The target was a DNA-binding protein from Gammaproteobacteria, or possibly one domain of it.

Target sequence: MSIDDEIRAHLERLGVVPLLGGLIPESVTAELLGYAPSYLRRLAAAGQPPLPYVRRGNRRFYKVDDIRRFATETVG

Starting nanobody, numbered sequentially along the chain: QVQLVESGGGLVQPGGSLRLSCVDSRSSSIFSERNWYRQAPGKERELVAALFLSRSPTYADSVKGRFTISRDNAKNTVYLQMRDLKPEDTAVYYCNLENVLTGVRSPWGQGTQVTVSS

The two are predicted to dock like this:
Amino acid sequence: MSIDDEIRAHLERLGVVPLLGGLIPESVTAELLGYAPSYLRRLAAAGQPPLPYVRRGNRRFYKVDDIRRFATETVG
Amino acid sequence: QVQLVESGGGLVQPGGSLRLSCVDSRSSSIFSERNWYRQAPGKERELVAALFLSRSPTYADSVKGRFTISRDNAKNTVYLQMRDLKPEDTAVYYCNLENVLTGVRSPWGQGTQVTVSS
């Protein structure tokens, strides 16, 4: 089972269906990574997001592929 | 925030088997390494087994081939299957999570006592 499969299985347990392009909301991304709920918001507001995001309206979304890449690079 | 409850310990004869369980009452990050530790009287707590995602588990040399760590994510449960138990396996066993991205470790629970009588 790949890391990508692990992420998608966890999202399924949470009842989260990624949007087109593999997008998931910021709060779900923080939970998936184990960060505090506001962590990603604070870093984005400071111009220092730890991984890329896509803005749709007032909300930020993160690609599953970017999440996997971030986690893989951080873990080594 | 995260509370782990260990169970499944007991008194067993040498050569016997036990399966320990560790229930996380909240869903934790998938990027947490799931660990079993043990502490015998008068000794320091030592790592017994570690499991991260679908990667091959790691084991202390003293338990390789006898112990198996596994998980059931639907139940938020980690297991330690112990076989061919020996008196030196007598200890309190603890499970623990460490988020490998943040370095944050879960608090230690009360553990579960395993006693292997000769």

All the structures and outcomes here were computed from models of the interface, not measured.

The first mutant, L101P in CDR3, made for a better predicted binder than the starting design. Leucine had rested against target L33, A71 and T74. Proline gave up T74 but added a backbone hydrogen bond to target Y35, perhaps helped by its stiffening of the loop. Elsewhere, binder F31 reached target I67, binder F52 moved from target V75 to T72, and binder I30 lost target E6 and L32. This mutant became the reference, the best design so far and the basis for further replacements.

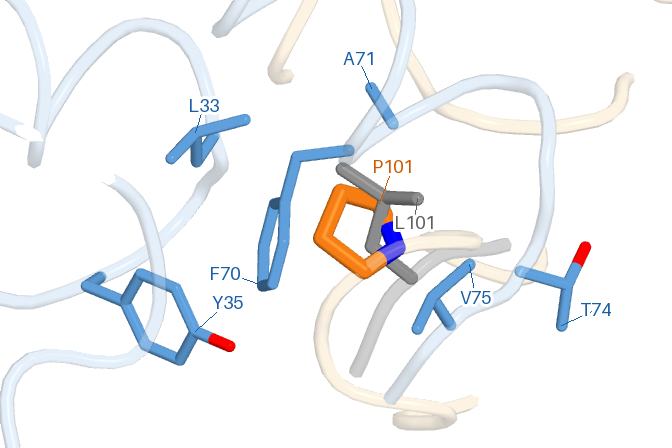
L101P near target L33, Y35 and A71, with the old side chain gray, the new one orange and target residues blue. Throughout, dashed lines are the polar contacts of just the one model drawn; a bond that most other predictions lack is treated as absent in the text.

With S29L in CDR1 and P101V, the modelled complex was likely tighter than with the reference. Binder residue 29 traded a hydrogen bond to the backbone of target L32 for contact with G34. Valine at 101 kept target L33 and A71 and leaned against Y35 instead of hydrogen bonding to it. Both exchanged a polar interaction for nonpolar contact, though I could not apportion the credit. This became the reference.

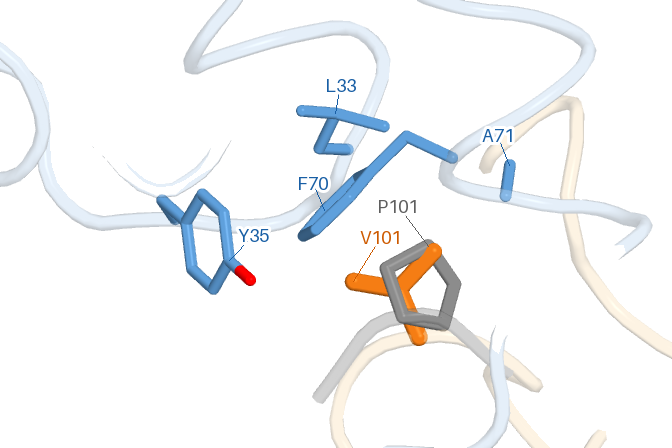
P101V beside target L33, Y35, F70 and A71.

For predicted binding, L53H in CDR2 with V101Q was strongly detrimental, and the reference stood. Binder L53 had lain against target I3 and E6, and V101 against L33, Y35 and A71. The mutant could not be placed reliably, so its contacts were unknown. Putting polar groups into two largely greasy sites was a plausible cause.

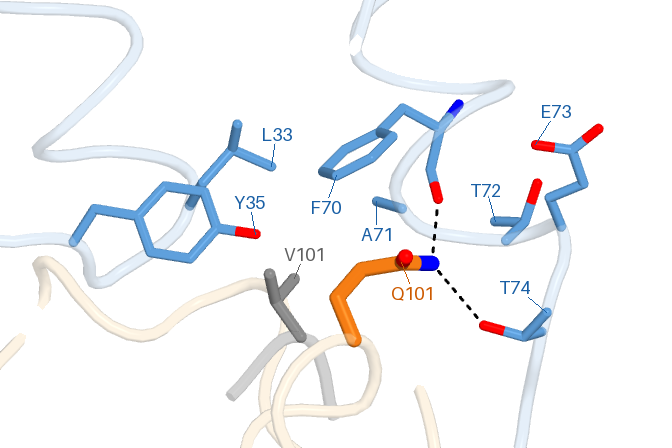
V101Q with target L33, Y35 and A71.

My read on L29Y with V101W was a large predicted loss in affinity, so neither was kept. No trustworthy pose emerged. Tryptophan may have been too big for the space valine filled among target L33, Y35 and A71, but the tyrosine, replacing a leucine beside target G34, could also have contributed.

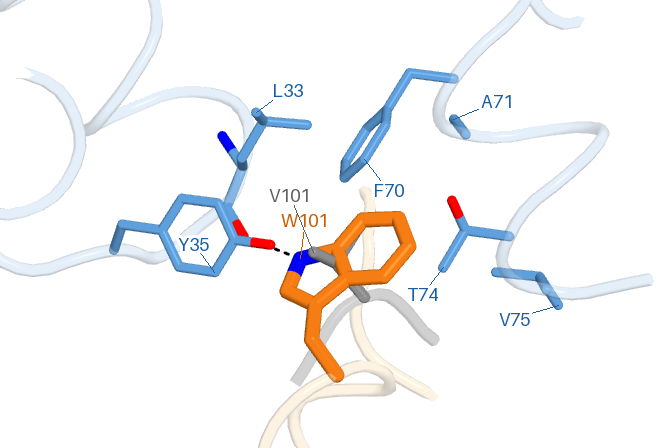
V101W among target L33, Y35, F70 and A71.

F31H with V101M made for a far worse predicted binder and was dropped. Binder F31 had been nestled among target I7, L32, L33, I67, A71 and T72, a mostly hydrophobic pocket that should poorly repay the desolvation of histidine. Methionine was also longer and floppier than the valine at 101. Without a dependable pose, either explanation remained conjecture.

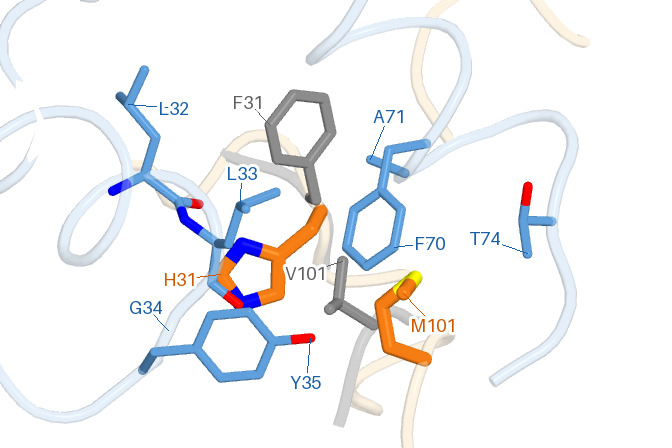
F31H and V101M overlaid on the earlier design's pose, near target L32, L33, Y35 and A71.

The complex bearing S54G in CDR2 was predicted to be looser, and the reference was retained. Serine had hydrogen bonded to the backbone of target M1 and, through its own backbone, to target E6. Glycine made neither bond and only grazed target I3. Removing the side chain probably both emptied the site and slackened the loop.

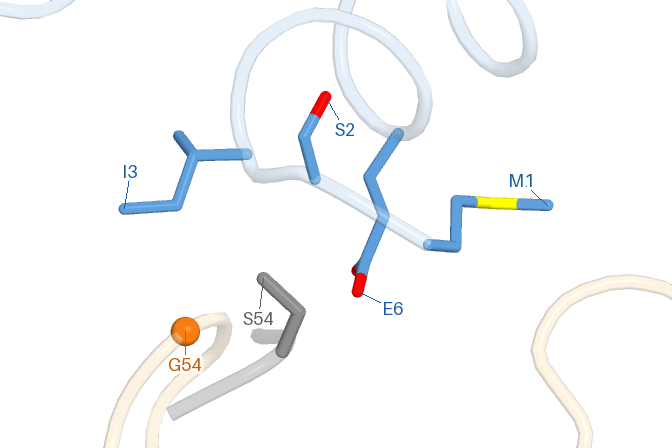
S54G beside target M1, S2, I3 and E6.

I30Y with F52H was highly detrimental to predicted binding and went no further. Binder I30 had sat against target I7 and H10 on a helix, while F52 in CDR2 touched target T72. Both replacements brought polar groups to nonpolar contacts, but the docking was too uncertain to show which mattered.

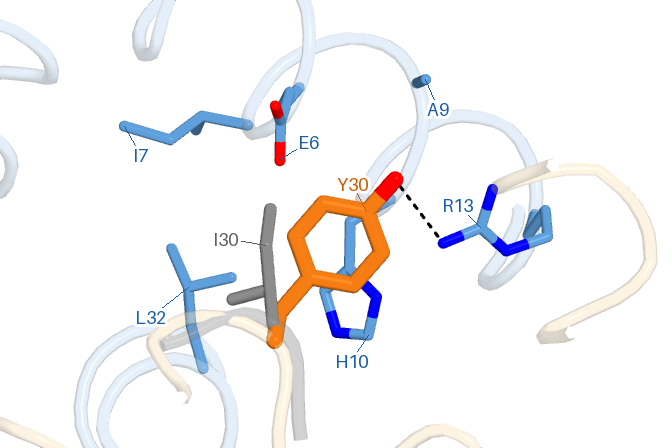
I30Y near target E6, I7, H10 and L32.

L53F with R55K read as a probable loss in computed affinity, leaving the reference unchanged. Phenylalanine met the same target I3 and E6 as leucine, but lysine did not maintain the arginine's hydrogen bond to the backbone of target T72. Binder F31 also lost T72, and binder S54 its backbone bond to E6. The bulkier ring or the loss of the guanidinium group may have shifted CDR2.

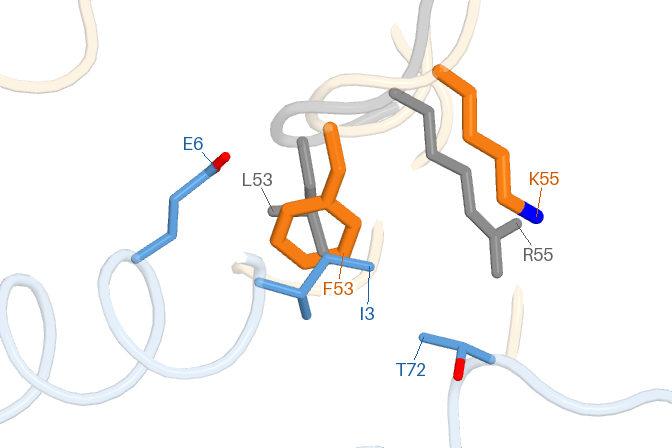
L53F and R55K with target I3, E6 and T72.

L29Y with L53I gave a worse binder in the prediction and was set aside. Tyrosine found no lasting partner where leucine had touched target G34. Isoleucine kept target I3 and E6, yet binder F31 again lost target T72 and binder S54 its backbone bond to E6. Seeing those losses with both replacements at 53 suggested that the shape of leucine helped seat its neighbours.

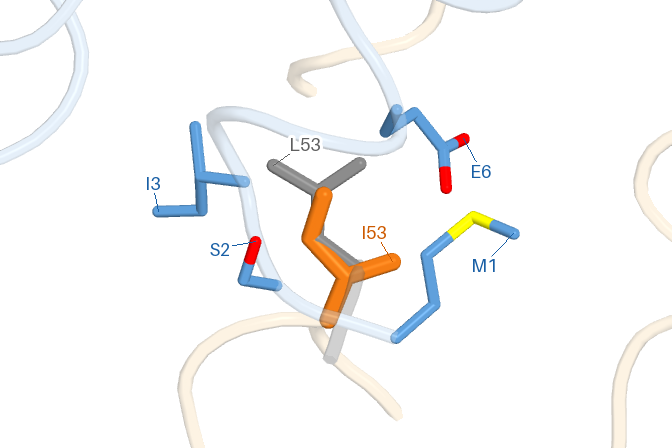
L53I against target M1, S2, I3 and E6.

With S54G and R55S, the modelled complex was likely much looser, and the reference stayed. Glycine again merely brushed target I3 in place of serine's bonds to M1 and E6, and the short serine at 55 lost the bond to target T72. The drop exceeded that for S54G alone, implying that R55 contributed in this background.

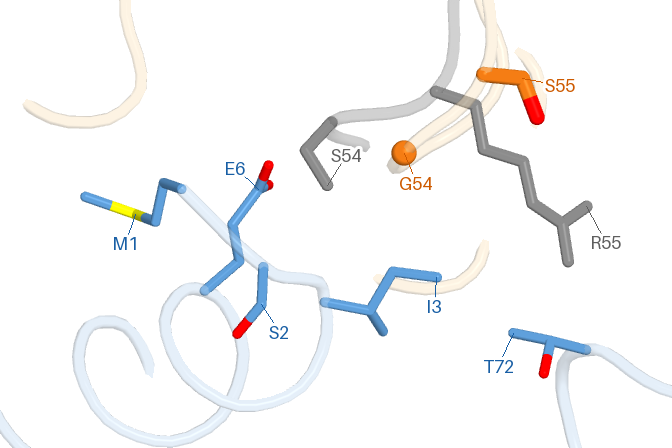
S54G and R55S near target M1, I3, E6 and T72.

S54G with T102G was severely detrimental to computed binding and was not adopted. Binder T102 in CDR3 had leaned on target Y35. Unlike S54G alone, this mutant had no credible pose, so removing the threonine apparently added to the damage, through lost contact or a more flexible loop.

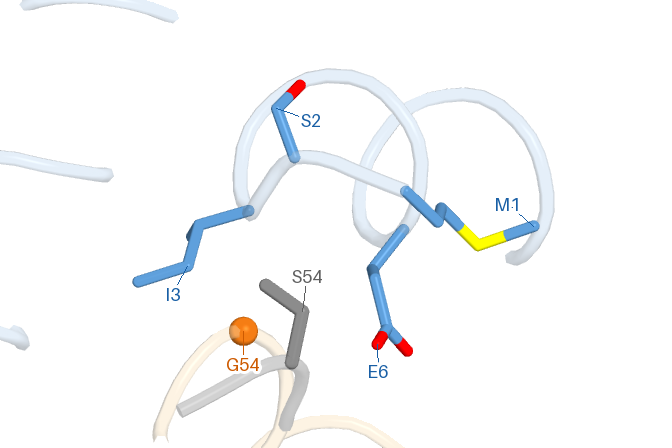
S54G laid onto the earlier design's pose, beside target M1, S2, I3 and E6.

I read L29Y with F31L as a predicted loss in affinity, and the reference held. Tyrosine again failed to replace the contact with target G34. Leucine at 31 kept target I7, L33 and A71 but no longer reached L32, I67 or T72, as though it underfilled the pocket. Binder I30 also lost target I7, and binder R55 its bond to T72.

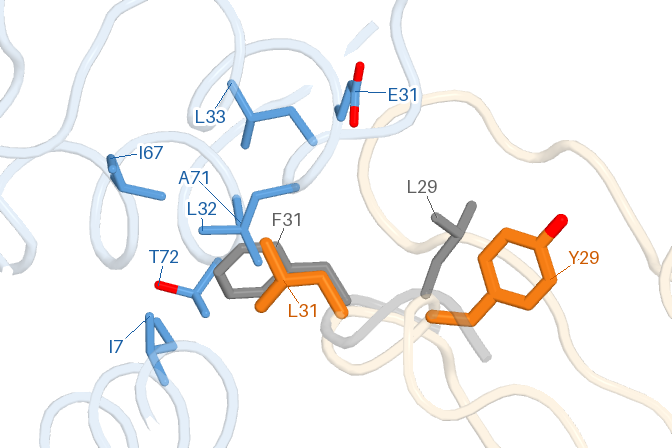
L29Y and F31L with target I7, L32, L33, I67 and A71.

S54A made for an essentially unchanged predicted binder and did not displace the reference. Alanine lost the hydrogen bond to target M1 but kept the backbone bond to E6. The serine hydroxyl therefore seemed dispensable, and glycine's cost more likely came from having no side chain at all.

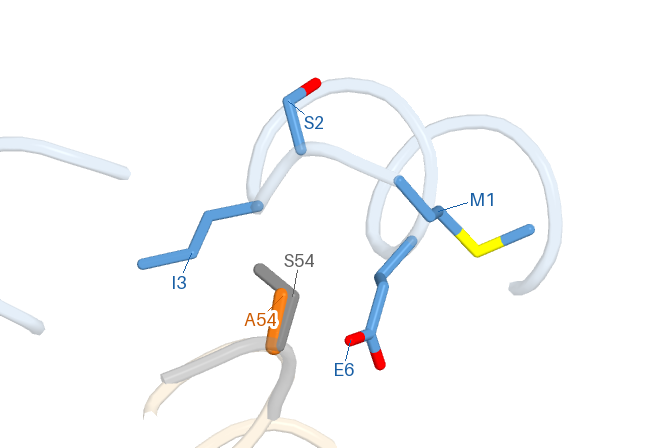
S54A next to target M1, S2, I3 and E6.

The complex bearing I30F and S54I was predicted to be tighter. Phenylalanine at 30 kept target I7 and H10 and extended to E6 and L32. Isoleucine at 54 exchanged serine's hydrogen bonds for contact along target M1, S2, I3 and E6. Broader nonpolar coverage apparently outweighed those bonds and the loss of target T72 by binder F31 and R55, although neither replacement was tested alone. This became the reference.

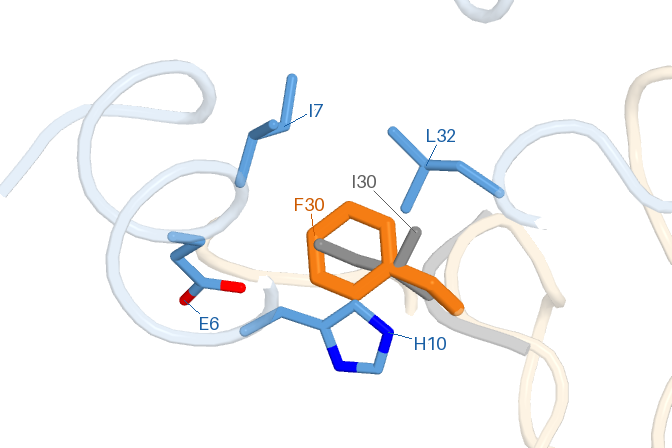
I30F against target E6, I7, H10 and L32.

For modelled binding, F30H with L53S was strongly detrimental, so the reference remained. The mutant had no reliable placement. Histidine offered a smaller, more polar ring to target I7, H10 and L32, and serine had little with which to cover target I3, so both probably weakened hydrophobic contact.

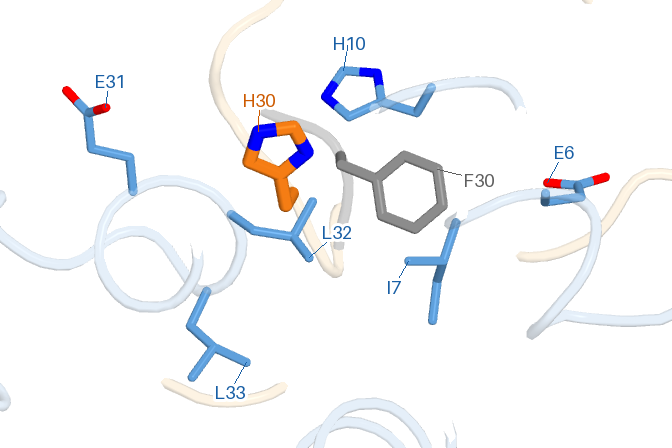
F30H superposed on the earlier design's pose, near target E6, I7, H10 and L32.

My read on F52S with L53I was a probable fall in predicted affinity, and both were discarded. Serine lost the phenylalanine's contact with target T72, while isoleucine at 53 still met target I3 and E6. Binder I54 now touched T72 and abandoned target S2, I3 and E6, suggesting that CDR2 had rearranged.

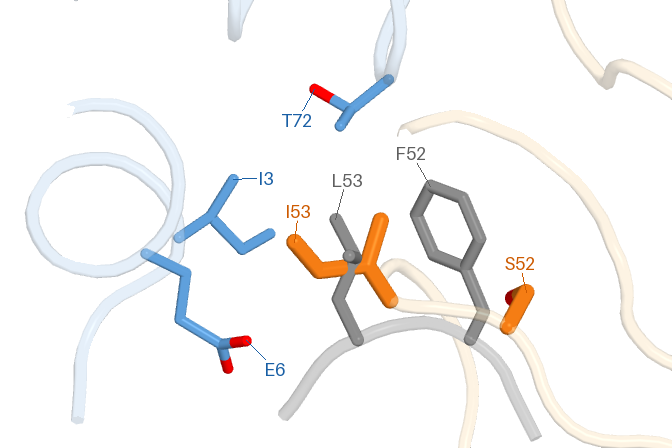
F52S and L53I with target I3, E6 and T72.

F30Y with V100L made for a much worse predicted binder and was not carried forward. Tyrosine added a hydroxyl to the ring lying against target E6, I7, H10 and L32, and leucine enlarged a CDR3 residue that had only skimmed target A71. With the pose uncertain, the contacts could not explain so large a drop.

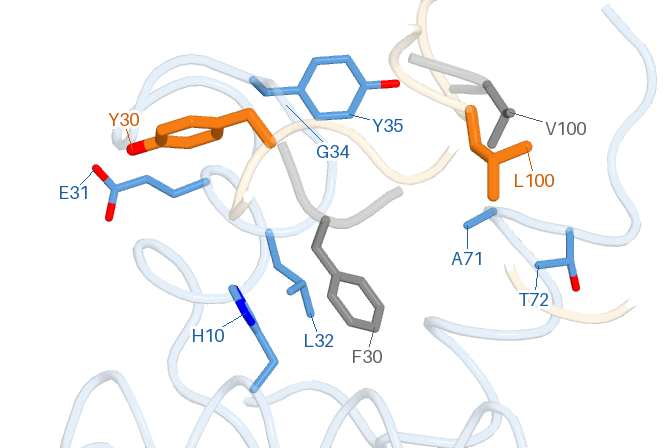
F30Y and V100L set on the earlier design's pose, near target H10, L32, Y35 and A71.

With L53V and T102Y, the computed complex was likely far looser, and the reference stood. Valine shortened the side chain covering target I3 and E6, while tyrosine put a large ring where threonine had met target Y35. Lost reach or crowding could have been responsible, but no convincing pose distinguished them.

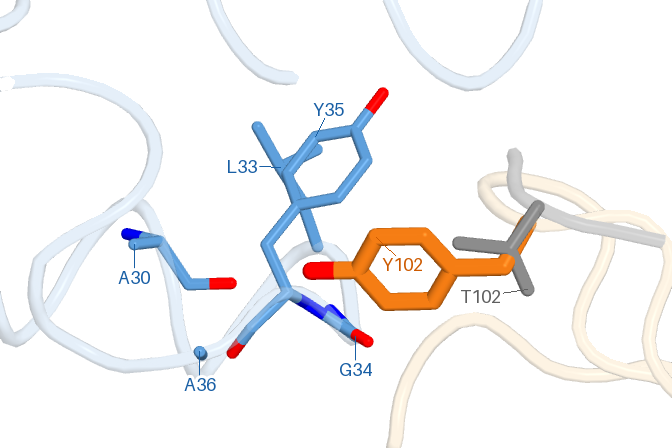
T102Y overlaid on the earlier design's pose, beside target L33, G34 and Y35.

The best design overall carried S29L, I30F, S54I and L101V, the last by way of proline. It was predicted to bind far better than the start, with moderate confidence in the interface.

Final sequence: QVQLVESGGGLVQPGGSLRLSCVDSRSSLFFSERNWYRQAPGKERELVAALFLIRSPTYADSVKGRFTISRDNAKNTVYLQMRDLKPEDTAVYYCNLENVVTGVRSPWGQGTQVTVSS

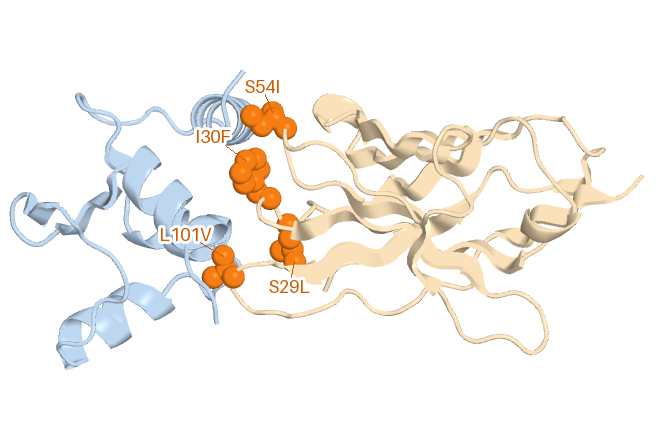
The final complex, with the target pale blue, the binder pale orange and side chains differing from the start as orange spheres.

The predictions favored well-fitted hydrophobic side chains on this largely helical surface. In CDR1, that meant phenylalanine at 31 for the pocket of target I7, L32, L33, I67 and A71, and phenylalanine at 30 along target E6, I7, H10 and L32. Leucine was preferred to tyrosine at binder 29, though it made no clear contact in the final model. In CDR2, F52 met target T72, while L53 and I54 covered the target's N terminus around I3 and E6. In CDR3, a compact valine at 101 fitted among target L33, Y35 and A71, with T102 also against Y35. A salt bridge from binder framework R71 to target E6 and a hydrogen bond from binder N99 to the backbone of target L33 persisted, but were never tested.

The predictions disfavored glycine at binder 54, and mutants with polar groups at 30, 31, 52 or 53, other hydrophobic shapes at 53, long or bulky side chains at 101, or substitutes for R55 or T102. Apart from S54G, those warnings came from paired replacements, so they applied more firmly to the combinations than to any single residue.